Substitutions in a minibinder against 3-hydroxyacyl-[acyl-carrier-protein] dehydratase

The target is 3-hydroxyacyl-[acyl-carrier-protein] dehydratase from Bacillota.

Target sequence: MMQREEILSVLSHRYPFLFVDKIKEICYMESVIGYKNVTGNEPWVIGHFPEKAIFPGVLLIETAAQICGFIFYDQQKKNVLSNSYLSNVKNFKFLKLIRPGDQLEVRGQFITKAFNFADIKCEVYVDQQKVAEGSLRYYFENIPNEQEVNQ

Starting binder sequence: SIIYYLMNLLEAVIQGKGSIDIDFYPDGSVTLIIRTEKGTEREDFKDQESAMKFLMEISKKLN

A model of the two together, with the target as the first chain:
Amino acid sequence: MMQREEILSVLSHRYPFLFVDKIKEICYMESVIGYKNVTGNEPWVIGHFPEKAIFPGVLLIETAAQICGFIFYDQQKKNVLSNSYLSNVKNFKFLKLIRPGDQLEVRGQFITKAFNFADIKCEVYVDQQKVAEGSLRYYFENIPNEQEVNQ
Amino acid sequence: SIIYYLMNLLEAVIQGKGSIDIDFYPDGSVTLIIRTEKGTEREDFKDQESAMKFLMEISKKLN
């Protein structure tokens, strides 16, 4: 379980573009589970009626990308694989609407890594029901030596 | 108009009847690809901020 202080040490994003509230678990280069609480007190609600506000899909994609990126964080060494950037969002589908009061559970699963690219399958749940899914591709600027990283 | 057409495609996607691809290029430009049963459309943006503003504006109008 990762506390907010450690989350802030890994991500450079800050209010109002930090969408990670909690990281439940990381299996380095395998999987991640994290959370975002969707509230009615966030900037995106401006221009919506409170009882009809729907969390924008583009912010859901950003949320998923920020949480899934923790797959590349080695919590034992407190170090990231390298600087990474989201290069592609592929086949992202919105299956159910998301409203204030919902807690997003983002589940990232490592698919593959080739050269400077890594692919993650992403699924998002609310109350154990899948609300979105897609694939995320990250680009890494510099890849550490595998023997040195594994030492 | 073109805006209403794009709103209808994005509405179908957020209702589970389509998908979105987003490509981020090294020069900072972004391509958005919207796929539905009615067709596939491409929108190009010079930067991520422009793409985000576009998607947020459409999301507001769909409510």
């Amino acid at each position: 379980m990762m506390q907010r202080e450690e989350i802030l040490s890994v991500l450079s994003h800050r209010y109002p573009f930090l969408f990670v509230d909690k990281i439940k678990e990381i299996c380095y280069m395998e999987s991640v589970i994290g959370y975002k609480n969707v509230t009615g007190n966030e900037p995106w609600v401006i221009g919506h009626f409170p009882e009809k506000a729907i969390f924008p899909g583009v912010l859901l994609i950003e949320t998923a990308a920020q949480i899934c990126g923790f797959i590349f964080y080695d919590q034992q060494k407190k170090n990231v694989l390298s600087n990474s950037y989201l290069s592609n969002v592929k086949n992202f589908k919105f299956l159910k609407l998301i409203r204030p009061g919902d807690q997003l559970e983002v589940r990232g699963q490592f698919i593959t890594k080739a050269f400077n690219f890594a692919d993650i399958k992403c699924e998002v749940y609310v109350d154990q029901q899948k609300v979105a899914e897609g694939s995320l591709r990250y680009y890494f600027e510099n890849i550490p030596n595998e023997q040195e990283v594994n030492q | 108009s073109i805006i209403y057409y794009l709103m209808n495609l994005l509405e179908a996607v957020i209702q589970g009847k389509g998908s979105i691809d987003i490509d981020f290029y090294p020069d900072g430009s972004v391509t958005l690809i919207i796929r539905t049963e009615k067709g596939t459309e491409r929108e190009d943006f010079k930067d991520q901020e422009s793409a985000m503003k576009f998607l947020m504006e459409i999301s507001k109008k769909l409510n």

All structures and effects described here are predictions from a structural model, and none has been verified by measurement.

Step 1 makes p.Ile20Leu and p.Asp21Ala in the binder's first strand. Ile20 pairs its backbone with target Phe92 and rests against target Phe94, while Asp21 touches target Lys90 and hydrogen-bonds to the backbone of target Asn91. Here is the call for the pair: predicted binding is sharply down. The variant cannot be placed reliably, perhaps because a strand-favoring branched residue and a polar contact disappear together. The starting design remains the parent sequence.

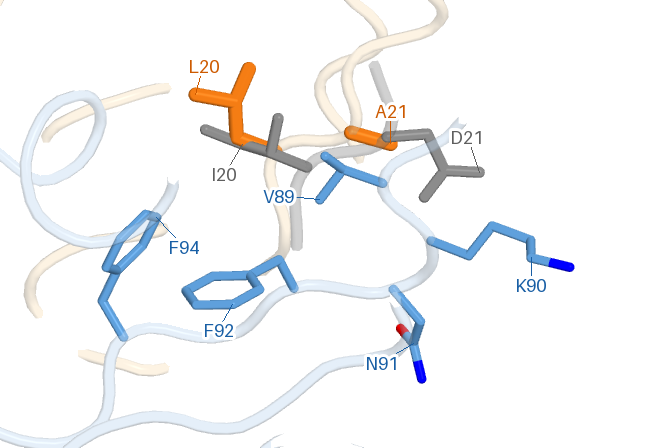
p.Ile20Leu and p.Asp21Ala laid onto the parent's pose, with old side chains gray, new ones orange, and target Lys90, Asn91, Phe92 and Phe94 blue. Here and below, any dashes link polar atoms that lie close in one sampled model; the text follows the consensus of the predictions, so the two can differ.

Step 2 combines p.Gly18Met and p.Phe24Trp. Binder Gly18, in a loop, grazes target Phe92 and Lys93. Binder Phe24, in the first strand, lies against target Leu86 and Ser87 and pairs with the latter's backbone. With both in place, the modelled binder appears to underperform the parent sequence by a wide margin. No dependable pose emerges, and both are dropped. The loop may need glycine's flexibility, or the indole may be too large.

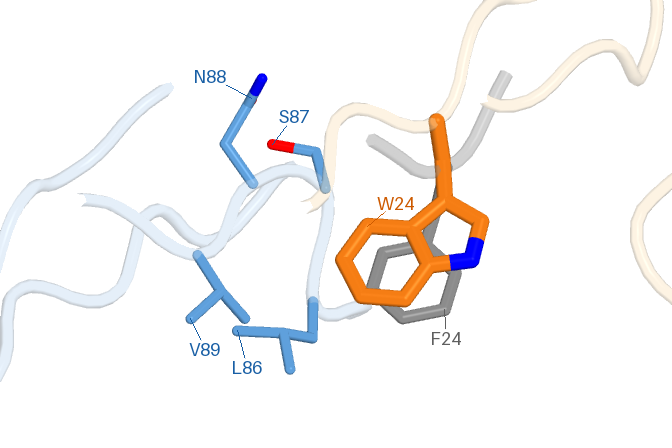
p.Phe24Trp beside target Leu86, Ser87, Asn88 and Val89.

Step 3 makes p.Ile2Asn and p.Ile22Leu. Binder Ile2 is a loop residue without a lasting target contact, and strand residue Ile22 meets target Val89 through packing and backbone hydrogen bonding. If we introduce both, we expect much tighter binding, and this variant becomes the parent sequence. Leu22 keeps the same contacts, Asn2 gains none, and binder Ile20 now reaches target Ile61. Leucine's shape may let the strand settle better against this hydrophobic patch, though the two substitutions are not tested separately.

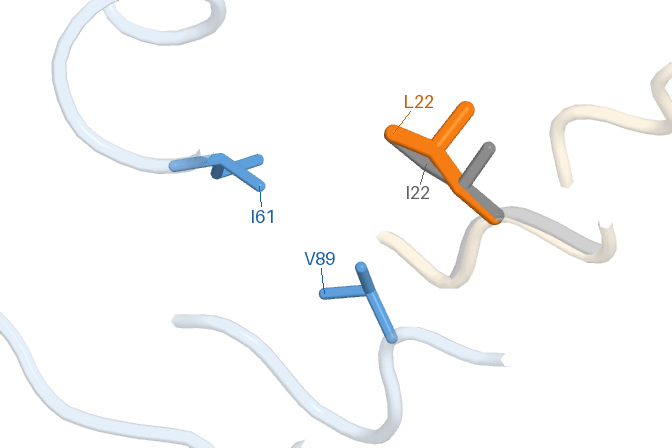
p.Ile22Leu with target Ile61 and Val89.

Step 4 brings p.Ile14Ser, p.Ser19Val and p.Ser59Leu. In the binder's first helix, Ile14 brushes target Phe94 and Leu97. Its strand residue Ser19 hydrogen-bonds to target Asn91 and touches target Lys93, and its second-helix Ser59 rests on target Pro56. The call for this trio is that predicted binding falls steeply, so the parent stays. The binder's placement becomes uncertain. Losing the Ser19 hydroxyl is one possible cause, and weaker packing within the binder is another.

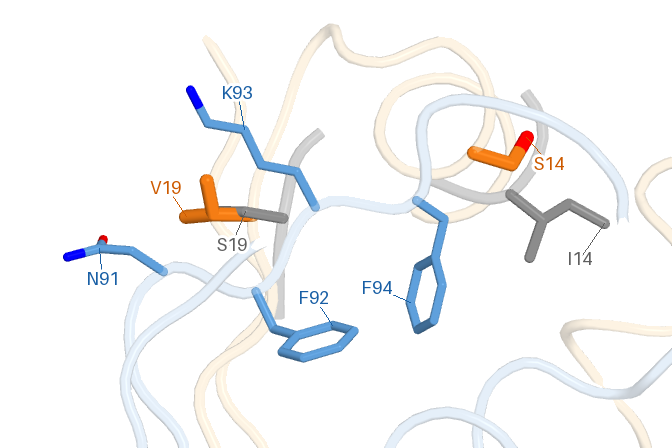
p.Ser19Val and p.Ile14Ser near target Asn91, Phe92, Lys93 and Phe94.

Step 5 pairs p.Leu22Ile with p.Met56Ile. Binder Leu22 sits against target Val89, and Met56, in the binder's second helix, covers target Pro56, Val58 and Leu59. With these in place, the binder is predicted to fall far short of the parent sequence, which is retained. Ile22 still meets Val89, but Ile56 reaches only Val58. Binder Ile20 loses target Ile61, and binder Asn63 no longer packs against target His48. Branching close to the backbone may fit less well at either site.

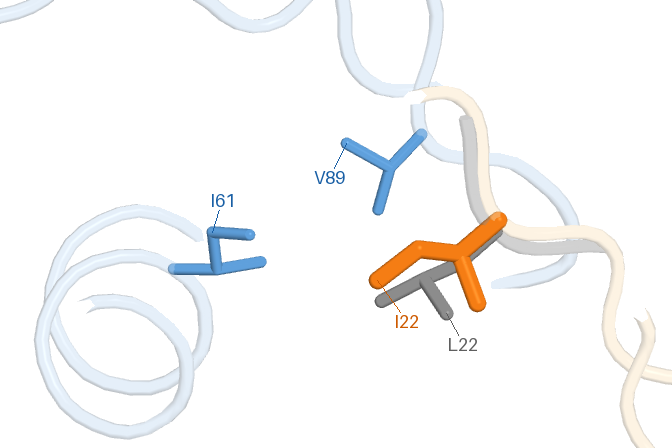
p.Leu22Ile with target Ile61 and Val89.

Step 6 makes p.Leu22Ile, opposite target Val89, together with p.Ser59Glu, where serine touches target Pro56. If we introduce these, the model gives much looser binding, and neither is kept. Glu59 adds a hydrogen bond to the backbone of target Gly57, and binder Met56 trades target Leu59 for His48. Packing between binder Ile20 and target Ile61 is lost again, as is that between binder Asn63 and target His48. The repeated pattern suggests that Ile22 is the liability.

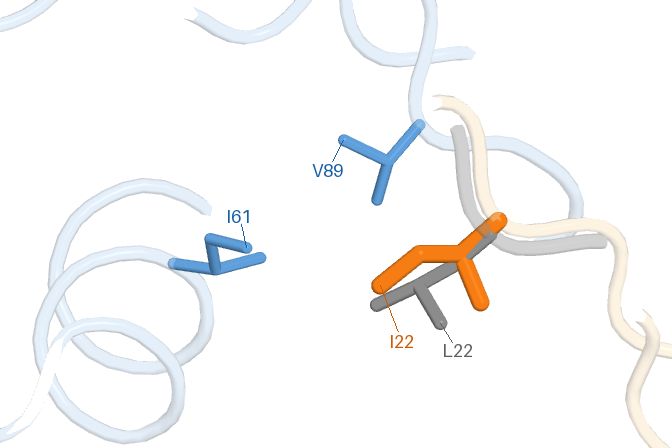
p.Leu22Ile shown against target Ile61 and Val89.

Step 7 combines p.Ser19Asp, p.Asp23Tyr and p.Leu55Phe. On the binder strand, Ser19 and Asp23 hydrogen-bond to target Asn91 and Asn88, respectively, while second-helix Leu55 touches target Val58. Here the call is that predicted binding is down, and the parent stays. Asp19 keeps its hydrogen bond and adds a salt bridge to target Lys93, and Phe55 still meets Val58. Tyr23 lies against target Asn88 and Lys90 without the old hydrogen bond, and binder Ile20 loses target Ile61. These losses may outweigh the new charge pair.

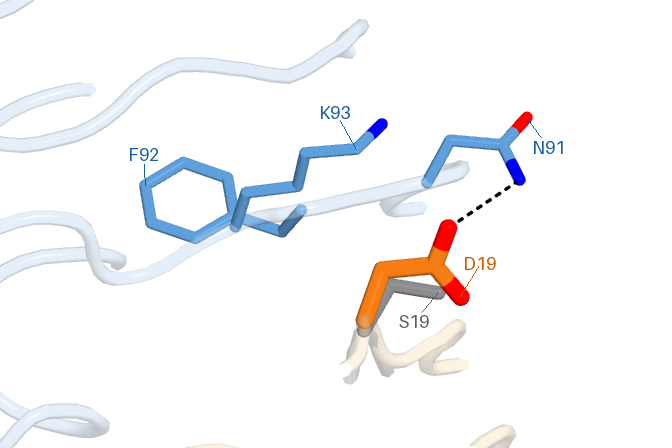
p.Ser19Asp beside target Asn91, Phe92 and Lys93.

Step 8 makes p.Ser19Gly and p.Ile20Val. Binder Ser19 contacts target Asn91 and Lys93, and binder Ile20 spans target Ile61 and Phe94. With both in place, the modelled binder appears much weaker than the parent sequence, so both are dropped. Gly19 makes only glancing contact. Val20 keeps the backbone pairing and touches target Phe92 and Phe94, leaving Ile61 to binder Leu22. Farther off, binder Lys60 gains target Phe49, while packing against target Leu59 and His48 recedes. A more flexible strand with smaller side chains probably holds less well.

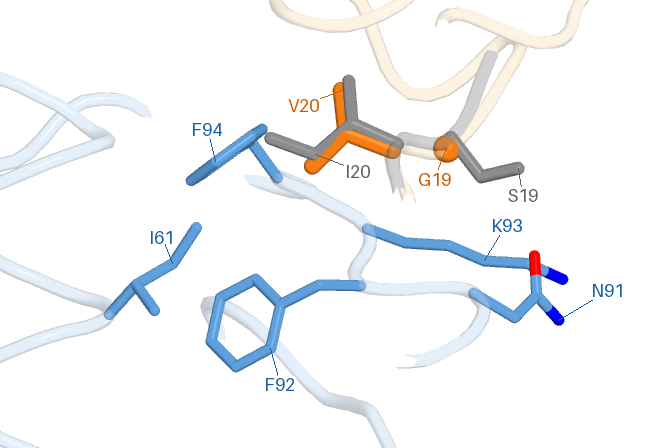
p.Ile20Val and p.Ser19Gly with target Ile61 and Asn91 through Phe94.

Step 9 introduces p.Ile20Asn and p.Phe24Arg. The old binder side chains lie against target Ile61 and Phe94, and target Leu86 and Ser87, respectively. If we make both changes, we expect far looser binding, and the parent is unchanged. The model finds no convincing arrangement. Polar groups probably substitute poorly for hydrophobic packing at the two ends of the paired strand.

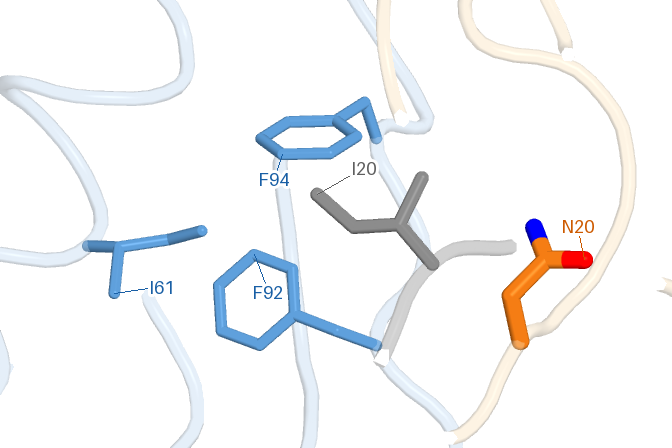
p.Ile20Asn among target Ile61, Phe92 and Phe94.

Step 10 makes p.Gln48Lys, p.Met56Leu and p.Asn63Gln. In the binder's second helix, Gln48 has no persistent partner, and Met56 covers target Pro56, Val58 and Leu59. Terminal Asn63 packs and hydrogen-bonds with target His48 and Ile54. The call for these three: predicted binding is up, and the variant becomes the parent sequence. Lys48 forms a salt bridge with target Glu62, Leu56 preserves the hydrophobic contacts, and Gln63 keeps the packing without the hydrogen bonds. Binder Lys60 also reaches target His48. The salt bridge is a plausible contributor, but its share is not isolated.

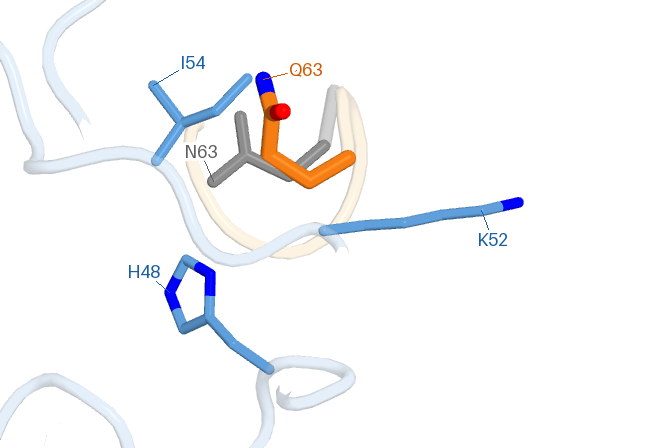
p.Asn63Gln near target His48, Lys52 and Ile54.

Step 11 pairs p.Phe24Glu with p.Lys48Pro. Binder Phe24 rests on target Leu86 and Ser87, and binder Lys48 pairs with target Glu62. With these in place, the binder is predicted to trail the parent sequence badly, and neither is kept. No reliable complex is modelled. Glutamate removes an aromatic surface, while proline removes the positive charge and may distort the helix.

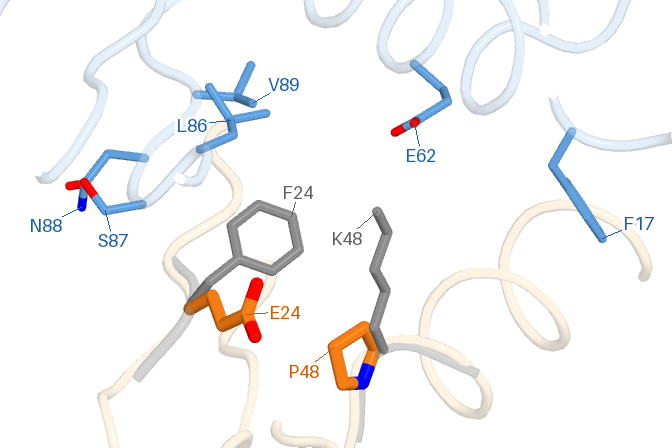
p.Phe24Glu and p.Lys48Pro with target Phe17, Glu62 and Leu86 through Val89.

Step 12 makes p.Leu22Ile and p.Leu56Met. Binder Leu22 contacts target Val89, and binder Leu56 contacts target Pro56, Val58 and Leu59. If we introduce both, the prediction is looser binding, so the leucines stay. The new residues keep the same partners, and the contacts do not explain the decline. It does agree with the earlier hints that position 22 prefers leucine.

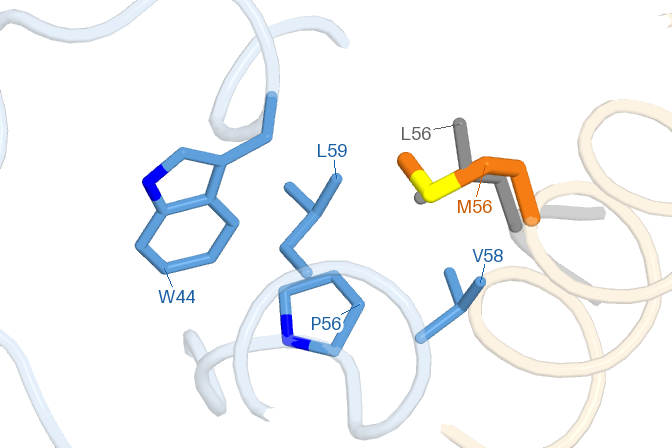
p.Leu56Met beside target Trp44, Pro56, Val58 and Leu59.

Step 13 changes the binder's second helix with p.Leu55Met, p.Leu56Ile and p.Ser59Glu. The old residues together cover target Pro56, Val58 and Leu59. Here is the call: predicted binding is about flat, and the parent is retained. Met55 keeps target Val58, Ile56 loses target Pro56, and Glu59 hydrogen-bonds to the backbone of target Gly57. Binder Leu22 gains target Ile61. Gains and losses may cancel, and the tolerance of Ile56 and Glu59 here points further toward Ile22 as the problem in steps 5 and 6.

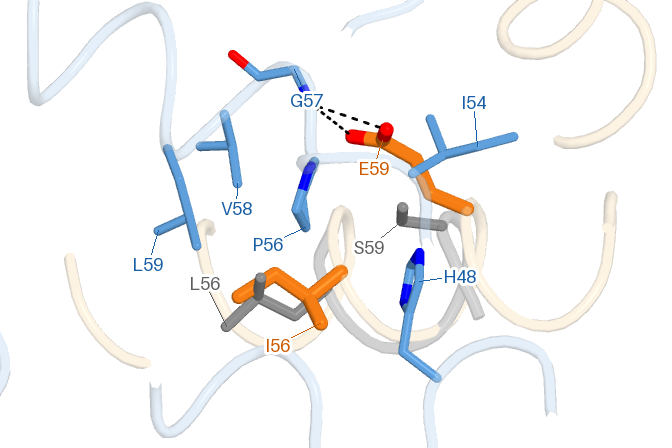
p.Leu56Ile and p.Ser59Glu with target His48, Ile54 and Pro56 through Leu59.

Step 14 combines p.Ser19Arg and p.Phe24Val. Binder Ser19 hydrogen-bonds to target Asn91, and binder Phe24 lies over target Leu86 and Ser87. With the pair in place, the modelled binder appears to underperform the parent sequence severely, and both are discarded. Its position on the target is unresolved. Arginine may be too long for the serine site, or valine too small to replace the ring.

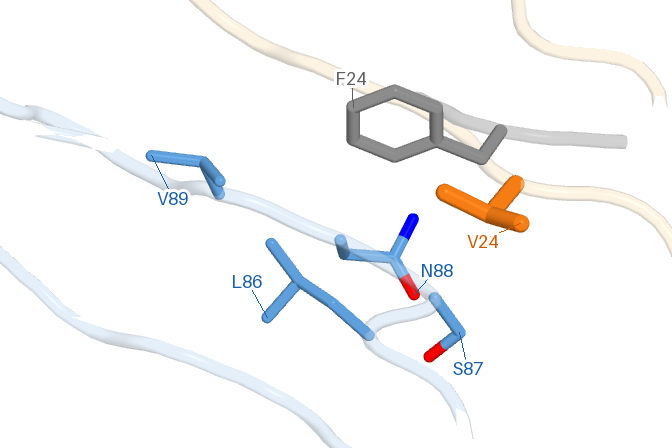
p.Phe24Val beside target Leu86, Ser87, Asn88 and Val89.

Step 15 makes p.Asp21Gln and p.Phe24Trp. Binder Asp21 meets target Lys90 and the Asn91 backbone, and binder Phe24 meets target Leu86 and Ser87. If we introduce these, we expect much looser binding, so the parent stays. There is no trustworthy pose to inspect. Tryptophan recurs from step 2, suggesting a size limit, although losing the negative charge near Lys90 could also matter.

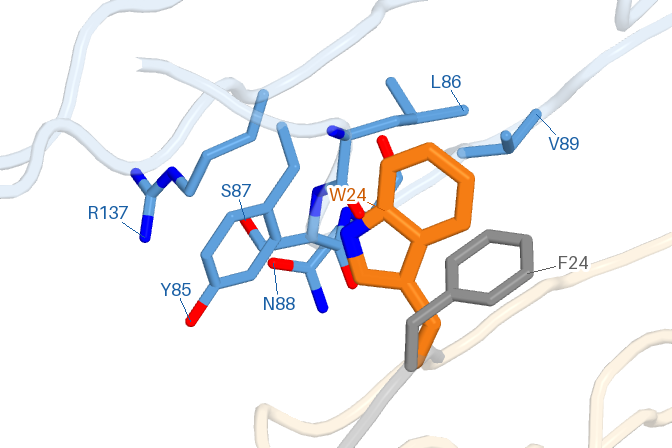
p.Phe24Trp laid onto the parent's pose, with target Tyr85 through Val89 and Arg137.

Step 16 brings p.Ser19Ile and p.Lys48Leu. Binder Ser19 hydrogen-bonds to target Asn91, and binder Lys48 forms the salt bridge with target Glu62. The call for this pair is that predicted binding is far down, and neither is carried forward. The model cannot dock the variant with confidence, plausibly because hydrocarbon side chains can supply neither polar interaction.

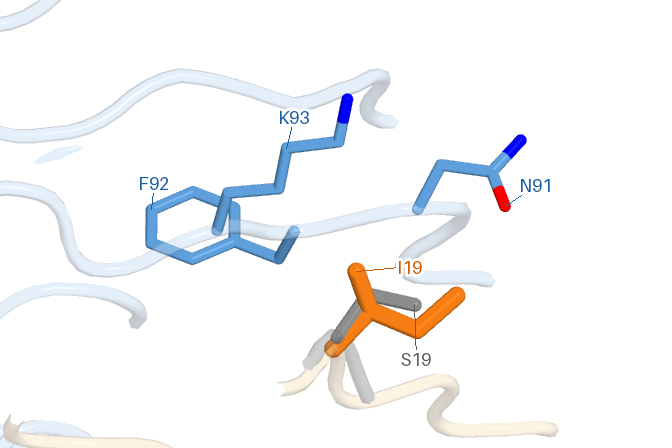
p.Ser19Ile near target Asn91, Phe92 and Lys93.

Step 17 makes p.Ala12Leu in the binder's first helix and p.Glu49Ala in its second. Neither old residue has a consistent target contact. With both in place, the binder is predicted to outbind the parent sequence, and both are kept. The new residues also make no lasting contact with the target, so direct contacts do not explain the gain. Better packing or helix stability within the binder is a possibility.

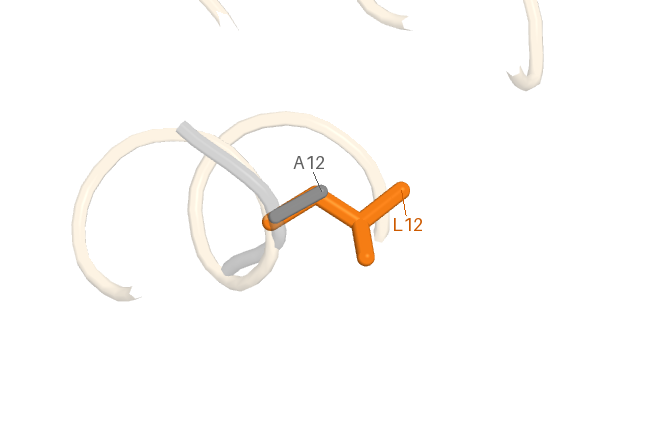
p.Ala12Leu, with no target residue close enough to be drawn.

The step 17 variant is the best overall, with a confidently modelled interface and much better predicted binding than the start. It carries p.Ile2Asn, p.Ala12Leu, p.Ile22Leu, p.Gln48Lys, p.Glu49Ala, p.Met56Leu and p.Asn63Gln.

Final binder sequence: SNIYYLMNLLELVIQGKGSIDLDFYPDGSVTLIIRTEKGTEREDFKDKASAMKFLLEISKKLQ

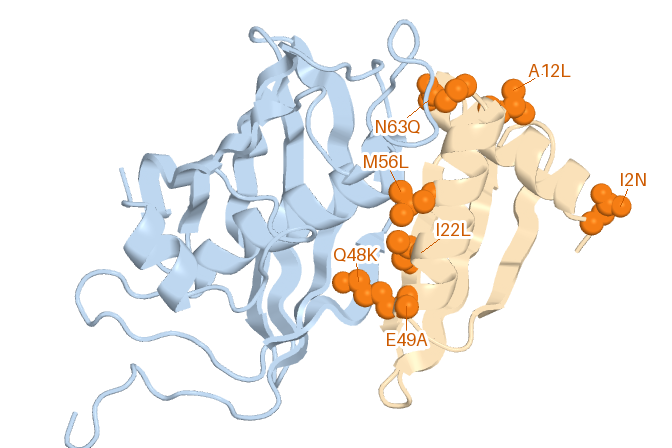
The whole final complex, with the target pale blue, the binder pale orange, and side chains that differ from the start as orange spheres.

The predictions favor a binder strand that pairs with the target backbone from Ser87 to Phe94 and alternates hydrophobic and polar side chains. On its hydrophobic face, Ile20 meets target Ile61 and Phe94, Leu22 meets target Val89, and Phe24 meets target Leu86. On its polar face, the short side chains of Ser19, Asp21 and Asp23 engage target Asn91, Lys90 and Asn88. Binder Val13 and the Gly16 backbone complete this edge at target Phe94.

Along the binder's second helix, the predictions favor aliphatic residues at 55 and 56 over the patch around target Val58, with some latitude in shape, and a positive charge at 48 facing target Glu62. Binder Lys60 and Gln63 cover target His48, and in the final model Gln63 also hydrogen-bonds to it and to the backbone of target Ile54.

Because the substitutions always come in groups, preferences at single positions remain inferences. With that caution, the predictions argue against isoleucine at binder position 22, against replacing Ser19, Ile20 or Phe24, and against trading the interface's polar contacts for hydrophobic bulk.